What do you do with an acid that stands among greasy neighbours? On the target here, an FKBP-type peptidyl-prolyl cis-trans isomerase from Flavobacteriaceae, one glutamate sits in a strand close to valine, phenylalanine and leucine. Enzymes of this family speed the cis-trans turn of the peptide bond before proline.

Target sequence: MTKVNDSTPFPKRGDIAFFDYEVKNMLNKIIYTKDENRPQQYYVDKQEMITGLQDGIKLMKKGETVTFLFPSHMAFGYHGDDKKIGSNQPLIYTVTLNDIKIDSTNTK

That glutamate is E64. Around it lie the strand residues V66, F68, L69 and F70, the helix residues D55, L59 and M74, and the loop residues F10 and K61. So the site offers oily surface, with charges of both signs at intervals.

The binder is a nanobody, a single antibody domain that usually grips with three variable loops, CDR1, CDR2 and CDR3. Residues are numbered sequentially along the chain.

Starting binder sequence: DVQLQESGGGLVQAGGSLRLSCAASGSSLSNYVVGWWRQAPGKEREFVARIGNGIIVALADSVKGRFTISIDSAENTLALQMNRLKPEDTAVYYCFAERSRAYWGQGTQVTVSS

Backbone model:
Amino acid sequence: MTKVNDSTPFPKRGDIAFFDYEVKNMLNKIIYTKDENRPQQYYVDKQEMITGLQDGIKLMKKGETVTFLFPSHMAFGYHGDDKKIGSNQPLIYTVTLNDIKIDSTNTK
Amino acid sequence: DVQLQESGGGLVQAGGSLRLSCAASGSSLSNYVVGWWRQAPGKEREFVARIGNGIIVALADSVKGRFTISIDSAENTLALQMNRLKPEDTAVYYCFAERSRAYWGQGTQVTVSS
Repeated sequence: MTKVNDSTPFPKRGDIAFFDYEVKNMLNKIIYTKDENRPQQYYVDKQEMITGLQDGIKLMKKGETVTFLFPSHMAFGYHGDDKKIGSNQPLIYTVTLNDIKIDSTNTK
Repeated sequence: DVQLQESGGGLVQAGGSLRLSCAASGSSLSNYVVGWWRQAPGKEREFVARIGNGIIVALADSVKGRFTISIDSAENTLALQMNRLKPEDTAVYYCFAERSRAYWGQGTQVTVSS
């Protein structure tokens, strides 16, 4: 039997996504490791994150690991993150969606 | 509802390329998260690539740098350009479109010989 999640919905507004991720630059150099980015609990469309992650989470199914290519305007833009990411940096995010808690208003 | 039909599968030598196409009718692909899954014999169906909002591309780690997904809105078709093919890419490839419910094509066989 396949582990295809074709019946599992994509995360929707109000769901809680539990994910972790790593960040690389376009030279494939790691900027933030998975261990540095503590596991995330994200209320879909009810919390602020970079636009790329907000939209990207809604393209994932539970249990998947997905690589996203974000242009800088979907990441930290002109300002960067005041840490390791400078101005106008495109980024590679590898995201693992560990769990989804579905909001009762999104159930069938 | 949307109906999906894949094409472009076949036999190809390792290192070669194939372009899969998925024609959609009944609704615009722009209304859905669209993409490709694949299933090799005796294995679970595996995510390959998705595209949403026309901009956000999600790729399985095993195909990044080799596969490109795109939508032709005028033709209402989804494409998967597969380069640098490996024997482990051998599978039936399924087009899908998903909103509240998922719609699937019947699949197209890709066979990569060493």

Everything below, poses and binding changes alike, is a model's computation; nobody has observed it in an experiment. The starting binder is the first template, and the model cannot place it on the target with confidence. Each mutant is compared with the template of the moment, and replaces it only if predicted to be better.

## Positions 53, 56 and 57

What happens when CDR2 takes N53->R, I56->K and V57->M together? The mutant is expected to hurt binding, so the template stays. Neither version has a trustworthy pose, so no contact can explain the result. Two added positive charges may suit this partly lysine-lined surface poorly, but the three substitutions are not separated.

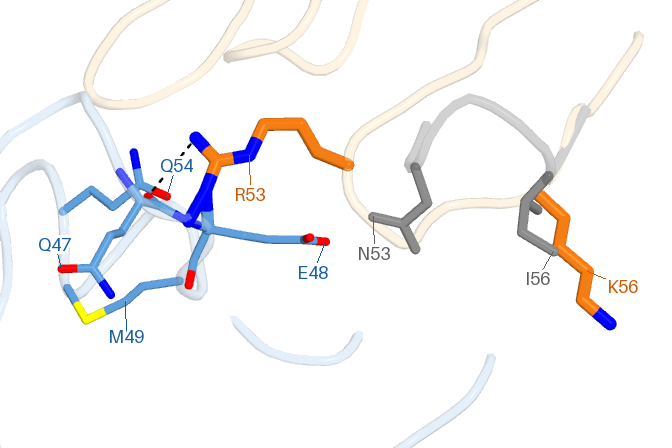
Close-up of I56->K and N53->R, old side chains gray, new ones orange and target residues Q47, E48, M49 and Q54 blue, with the old binder laid onto the new pose. Dashes in these pictures mark polar contacts in a single prediction; only those that persist from model to model count as bonds in the text.

## Positions 33, 52 and 102

Now try larger side chains in all three loops: V33->L in CDR1, G52->Y in CDR2 and A102->M in CDR3. What should we expect? This mutant is predicted to be harmful, and none of it is kept. Again there is no dependable pose before or after, so the contacts leave the cause open, and no single substitution can be blamed.

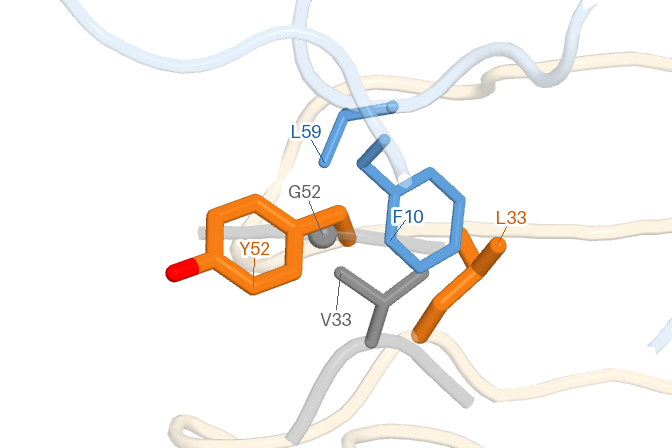
Close-up of V33->L and G52->Y, with target residues F10 and L59.

## Positions 33, 100 and 102

Suppose CDR1 takes V33->I while CDR3 takes S100->G and A102->I. Does that change the picture? It does: the mutant is predicted to stabilize the complex, and all three substitutions enter the template. A confident pose now appears. I33 packs against the target's F10 and L59, G100 forms a backbone-to-backbone hydrogen bond with S7, and I102 does the same with N5 while also resting against it. Isoleucine's extra bulk over valine may help fill the space by F10 and L59, though the credit is shared.

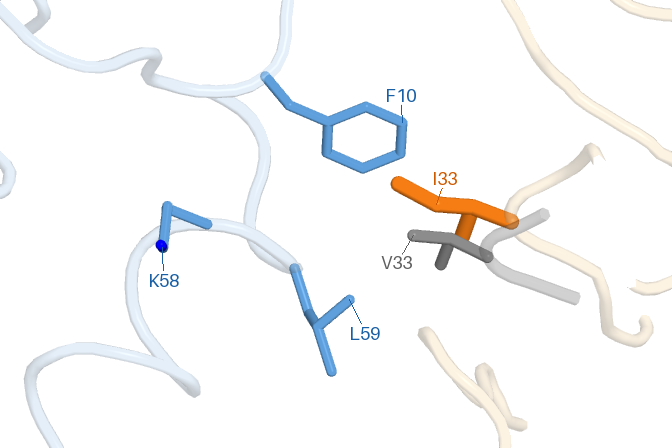
Close-up of V33->I, with target residues F10, K58 and L59.

## Position 56

I56 of CDR2 lies against the target's D55, L59, F68 and M74. Can a polar side chain of similar length, I56->Q, take its place? The model says this is strongly harmful, and I56 stays. The mutant has no reliable pose, so the old contacts cannot be counted on. Because this is a lone substitution, the loss belongs to it; a likely reason is that glutamine's polar amide is a poor match for leucine, phenylalanine and methionine.

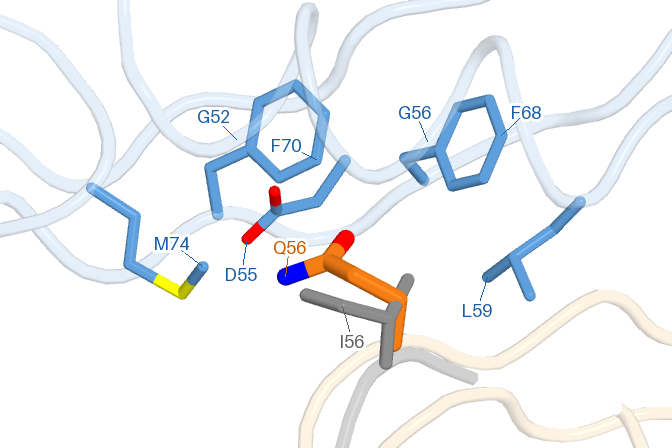
Close-up of I56->Q, with target residues G52, D55, G56, L59, F68, F70 and M74.

## Positions 52 and 57

Two CDR2 residues have only slight contact with the target: G52 grazes L59, and V57 grazes F68. What if they become G52->A and V57->P? The pair is predicted to destabilize the complex severely, and the template is unchanged. The pose is no longer confident. Such faint contacts hardly account for so large a loss. Proline's stiff backbone may disturb the loop, but the pair does not show which substitution matters.

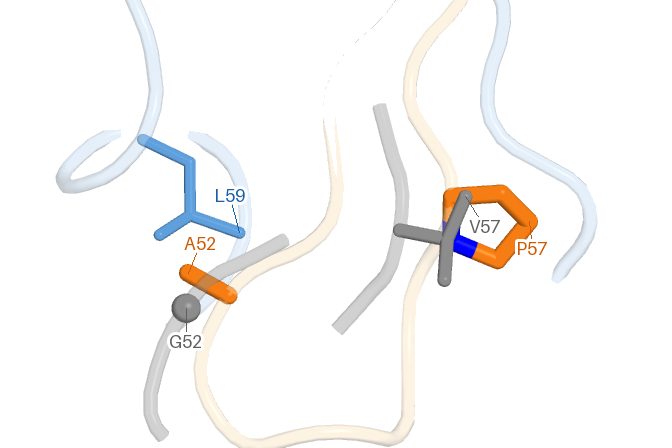
Close-up of V57->P and G52->A, with target residue L59.

## Positions 50 and 103

Here is the partner of our opening glutamate. R50, in CDR2, forms a salt bridge with E64, hydrogen-bonds to the backbone of target L59 and packs on F10. In CDR3, Y103 lies against T2 and V4. How does the mutant with R50->F and Y103->D fare? It is expected to hurt badly, and neither substitution is kept. No confident pose remains. Phenylalanine has no charge to offer E64, which may be part of the reason, but the aspartate arrives at the same time.

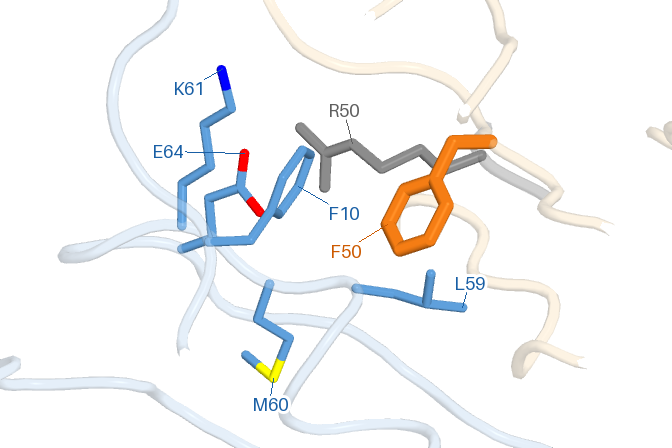
Close-up of R50->F, with target residues F10, L59, M60, K61 and E64 and the variant laid onto the earlier design's pose.

## Position 33, methionine

Would another oily side chain serve in CDR1? Take I33->M alone. The substitution is predicted to be very harmful, so isoleucine remains. I33 packed on the target's F10 and L59; with methionine, the model gives no pose to rely on. Since both side chains are hydrophobic, shape may be what counts: methionine is longer and more flexible.

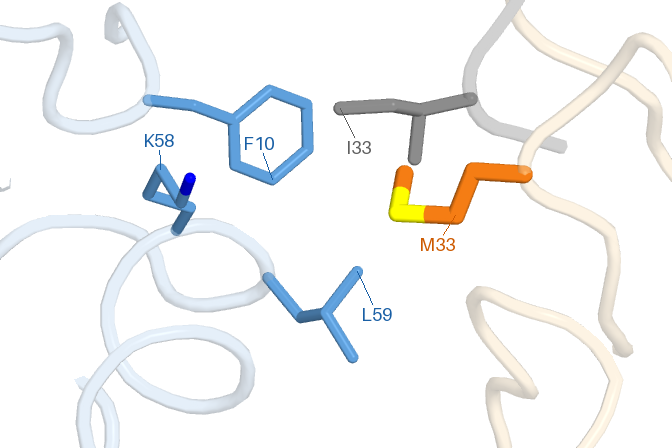
Close-up of I33->M, with target residues F10, K58 and L59.

## Positions 31, 100 and 102

What if N31->D in CDR1 joins G100->S and I102->R in CDR3? The mutant is predicted to be harmful, and the template keeps all three original residues. N31 had no steady contact to lose. G100 had its backbone hydrogen bond with S7, and I102 had both its backbone bond and its packing on N5. None of this survives in a confident pose. Arginine brings charge and bulk where isoleucine packed, a possible cause that this trio cannot isolate.

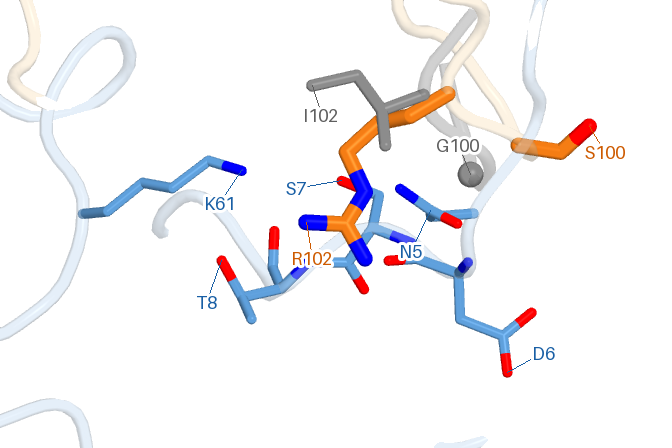
Close-up of I102->R and G100->S, with target residues N5, D6, S7, T8 and K61 and the variant laid onto the earlier design's pose.

## Positions 53, 55 and 57

Now trim CDR2, with N53->G, I55->G and V57->A. Does a loop with smaller side chains do better or worse? This one is expected to help, and all three substitutions join the template. Yet positions 53 and 55 touch nothing steadily before or after, and A57 only brushes T67 and F68. Nearby, I56 gains packing on F70 and gives up D55. Less bulk may let the loop settle differently, but the contacts do not say which substitution earns the gain.

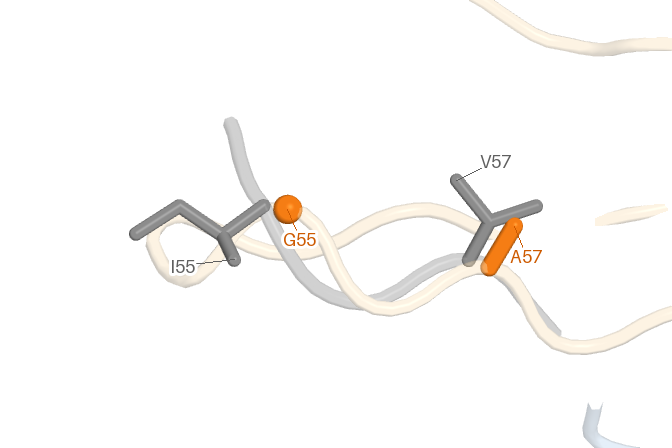
Close-up of V57->A and I55->G, where no target residue is close enough to be drawn.

## Positions 50 and 101

Return to R50, still paired with E64, and to R101 of CDR3, which packs on V4. What follows from R50->V and R101->H? A large loss: the mutant is predicted to destabilize the complex, and both arginines stay. The confident pose goes, and with it any assurance of the salt bridge. Valine is too short and uncharged to replace arginine's reach to E64, a plausible reason, though histidine changes too.

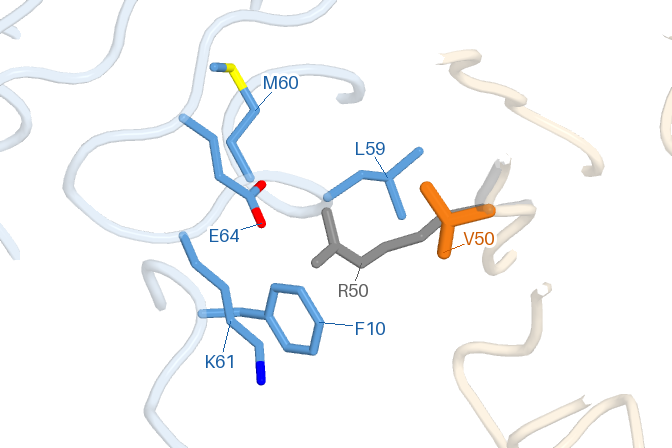
Close-up of R50->V, with target residues F10, L59, M60, K61 and E64 and the variant laid onto the earlier design's pose.

## Positions 50 and 102

Could a larger hydrophobic residue manage at 50? Consider R50->I with I102->N in CDR3. The model expects this mutant to hurt badly, and the template holds. R50's links to E64, F10 and target L59 are no longer supported by a sound pose, nor are I102's backbone bond and packing at N5. Isoleucine, too, lacks the charge that answers E64, but the asparagine may share the blame.

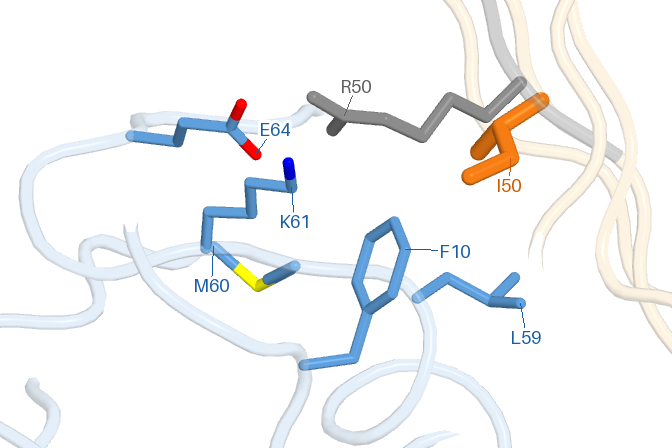
Close-up of R50->I, with target residues F10, L59, M60, K61 and E64.

## Position 52

G52 in CDR2 makes only a faint contact with target L59. What does a long, positively charged side chain do there, as G52->K? Alone, the substitution is predicted to be helpful, and K52 enters the template. Its own contact is as faint as before. Elsewhere, R50 now packs on K61, while I56 no longer packs on target L59. These small shifts do not clearly explain the gain.

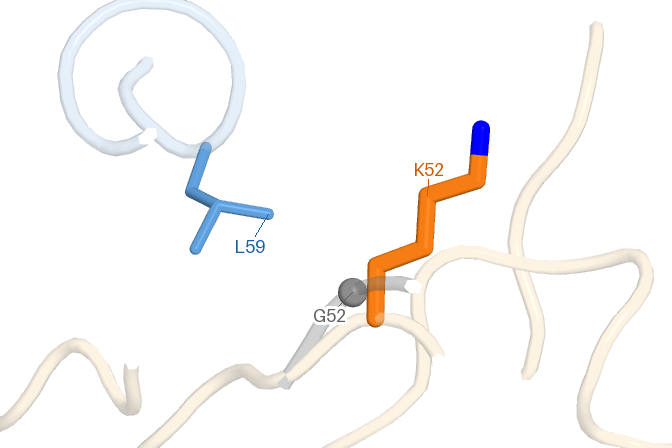
Close-up of G52->K, with target residue L59.

## Position 33, leucine

Leucine has the same atoms as isoleucine, arranged differently. Is I33->L a fair exchange? It is predicted to be strongly harmful, and I33 stays. Curiously, L33 still packs on F10 and target L59. The losses lie elsewhere: R50 gives up its packing on K61, and E98 its hydrogen bond to S7. As size and oiliness are equal, the different branching may shift the fit of the neighbours.

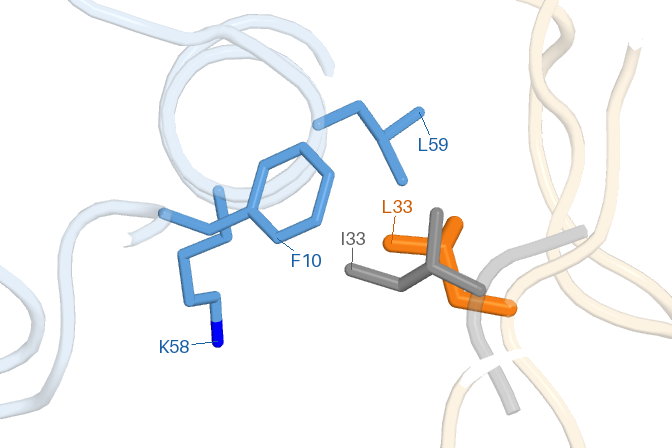
Close-up of I33->L, with target residues F10, K58 and L59.

## Position 54

G54, also in CDR2, has no steady contact with the target. What does a negative charge do there, as G54->E? The substitution is predicted to be harmless, with binding about the same, and the template keeps glycine. E54 makes no steady contact either, which fits the lack of change.

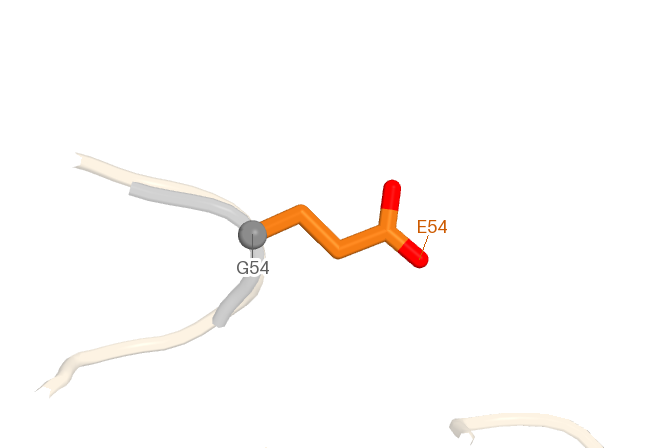
Close-up of G54->E, where no target residue is close enough to be drawn.

## Position 98

E98 of CDR3 forms a salt bridge with K61, hydrogen-bonds to S7 and packs on S7 and F10. How much rests on it? Test E98->A. The lone substitution is expected to hurt badly, so the glutamate is retained. No reliable pose is left. Alanine can neither pair with K61's positive charge nor form the side-chain hydrogen bond, which probably explains much of the loss.

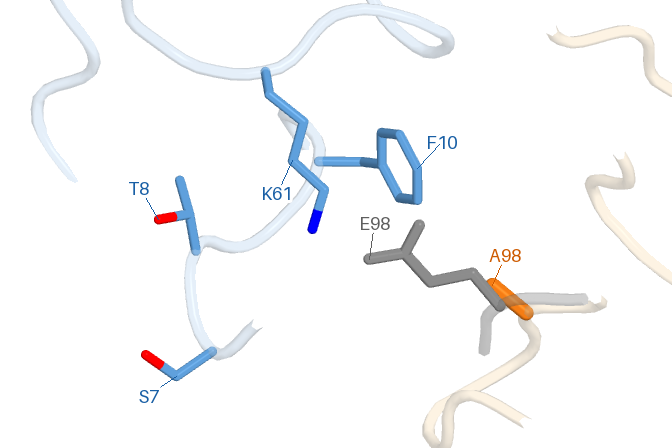
Close-up of E98->A, with target residues S7, T8, F10 and K61.

## Positions 50 and 100

R50 pairs with E64, but it also sits near K61, a like charge. What if R50->K keeps the positive charge in a smaller form, while G100->D enters CDR3? The mutant is predicted to stabilize the complex, and both substitutions are carried forward. K50 keeps the salt bridge with E64 and the hydrogen bond to the backbone of target L59, on which it now packs; the contacts with F10 and K61 go. D100 loses the backbone bond to S7 and finds no steady contact, and E98 loses its contacts with S7. Meanwhile binder A58 packs on V66, binder L59 on L69, and K64 hydrogen-bonds to N28. Less crowding of like charges near K61 may help, but the two substitutions are not separated.

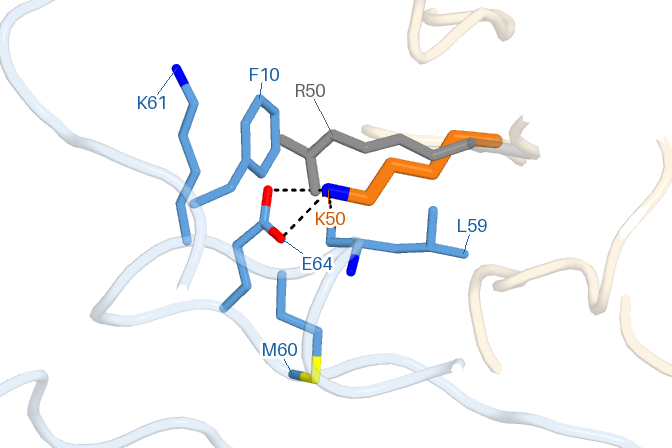
Close-up of R50->K, with target residues F10, L59, M60, K61 and E64.

## Position 101

In the present template R101 of CDR3 has no steady contact. Does R101->K, which keeps the charge, matter? It is predicted to be harmless: binding is about the same, and arginine stays. K101 touches nothing steadily either, in line with the flat result.

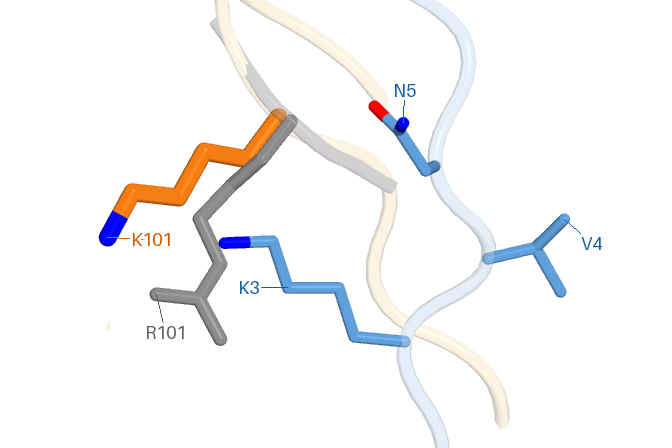
Close-up of R101->K, with target residues K3, V4 and N5.

## Positions 50, 56 and 101

Finally, what becomes of the template with K50->P and I56->P in CDR2 and R101->Y in CDR3? The mutant is predicted to destabilize the complex greatly, and nothing is adopted. K50 had its salt bridge with E64, and I56 packed on D55, F68, F70 and M74; neither set survives in a confident pose. Proline at 50 cannot supply the charge, a likely contributor, but three substitutions share the result.

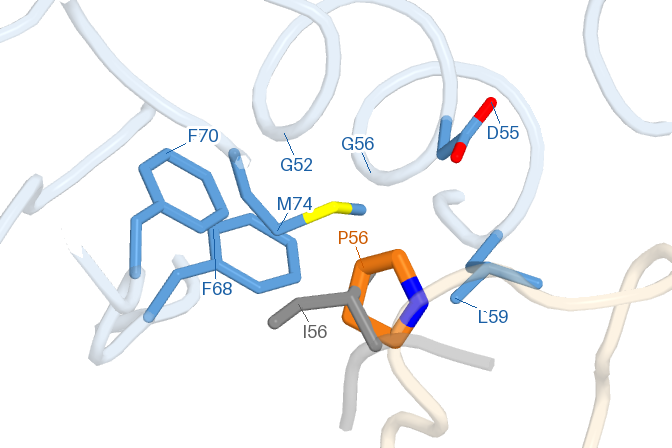
Close-up of I56->P, with target residues G52, D55, G56, L59, F68, F70 and M74.

## The best design

The overall best is the mutant that brought in K50 and D100, on top of I33, K52, G53, G55, A57, G100's replacement of serine along the way, and I102. It is predicted to bind far better than the starting binder, and its modelled interface is confident.

Final binder sequence: DVQLQESGGGLVQAGGSLRLSCAASGSSLSNYIVGWWRQAPGKEREFVAKIKGGGIAALADSVKGRFTISIDSAENTLALQMNRLKPEDTAVYYCFAERDRIYWGQGTQVTVSS

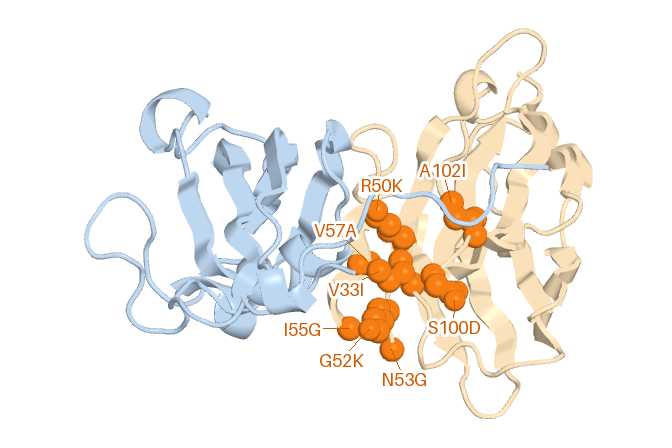
The whole final complex, target pale blue and binder pale orange, with the side chains that differ from the start as orange spheres.

## What this target wants from a binder

Which positions carry the interface? In CDR2, position 50 wants a positive charge facing E64. Lysine is favored over arginine, though it arrived with G100->D; phenylalanine, valine, isoleucine and proline all accompany large predicted losses, always with other changes.

Position 56 wants isoleucine against F68, F70 and M74. Glutamine alone is expected to hurt badly, and the mutants with lysine or proline also fare worse.

In CDR1, position 33 wants isoleucine beside F10 and target L59. Leucine and methionine, each tested alone, are predicted to be very harmful, so oiliness is not enough.

In CDR3, position 98 wants an acid for K61, and alanine is a poor substitute.

Other residues support the final model without having been tested: R45 at T2, F47 and A58 at V66, binder L59 and D61 at T67, and K64 at N28. They are sensible to keep.

Where is there freedom? Lysine at 52 is predicted to help, for reasons the contacts leave unclear. Positions 54 and 101 tolerate the single substitutions tried, G54->E and R101->K. Small residues at 53, 55 and 57 are favored as a group, not individually.

The predictions favor, then, a positive charge for E64, a negative one for K61, and well-shaped isoleucines for the oily patches between. They advise against removing those charges or putting polar groups in the oily patches.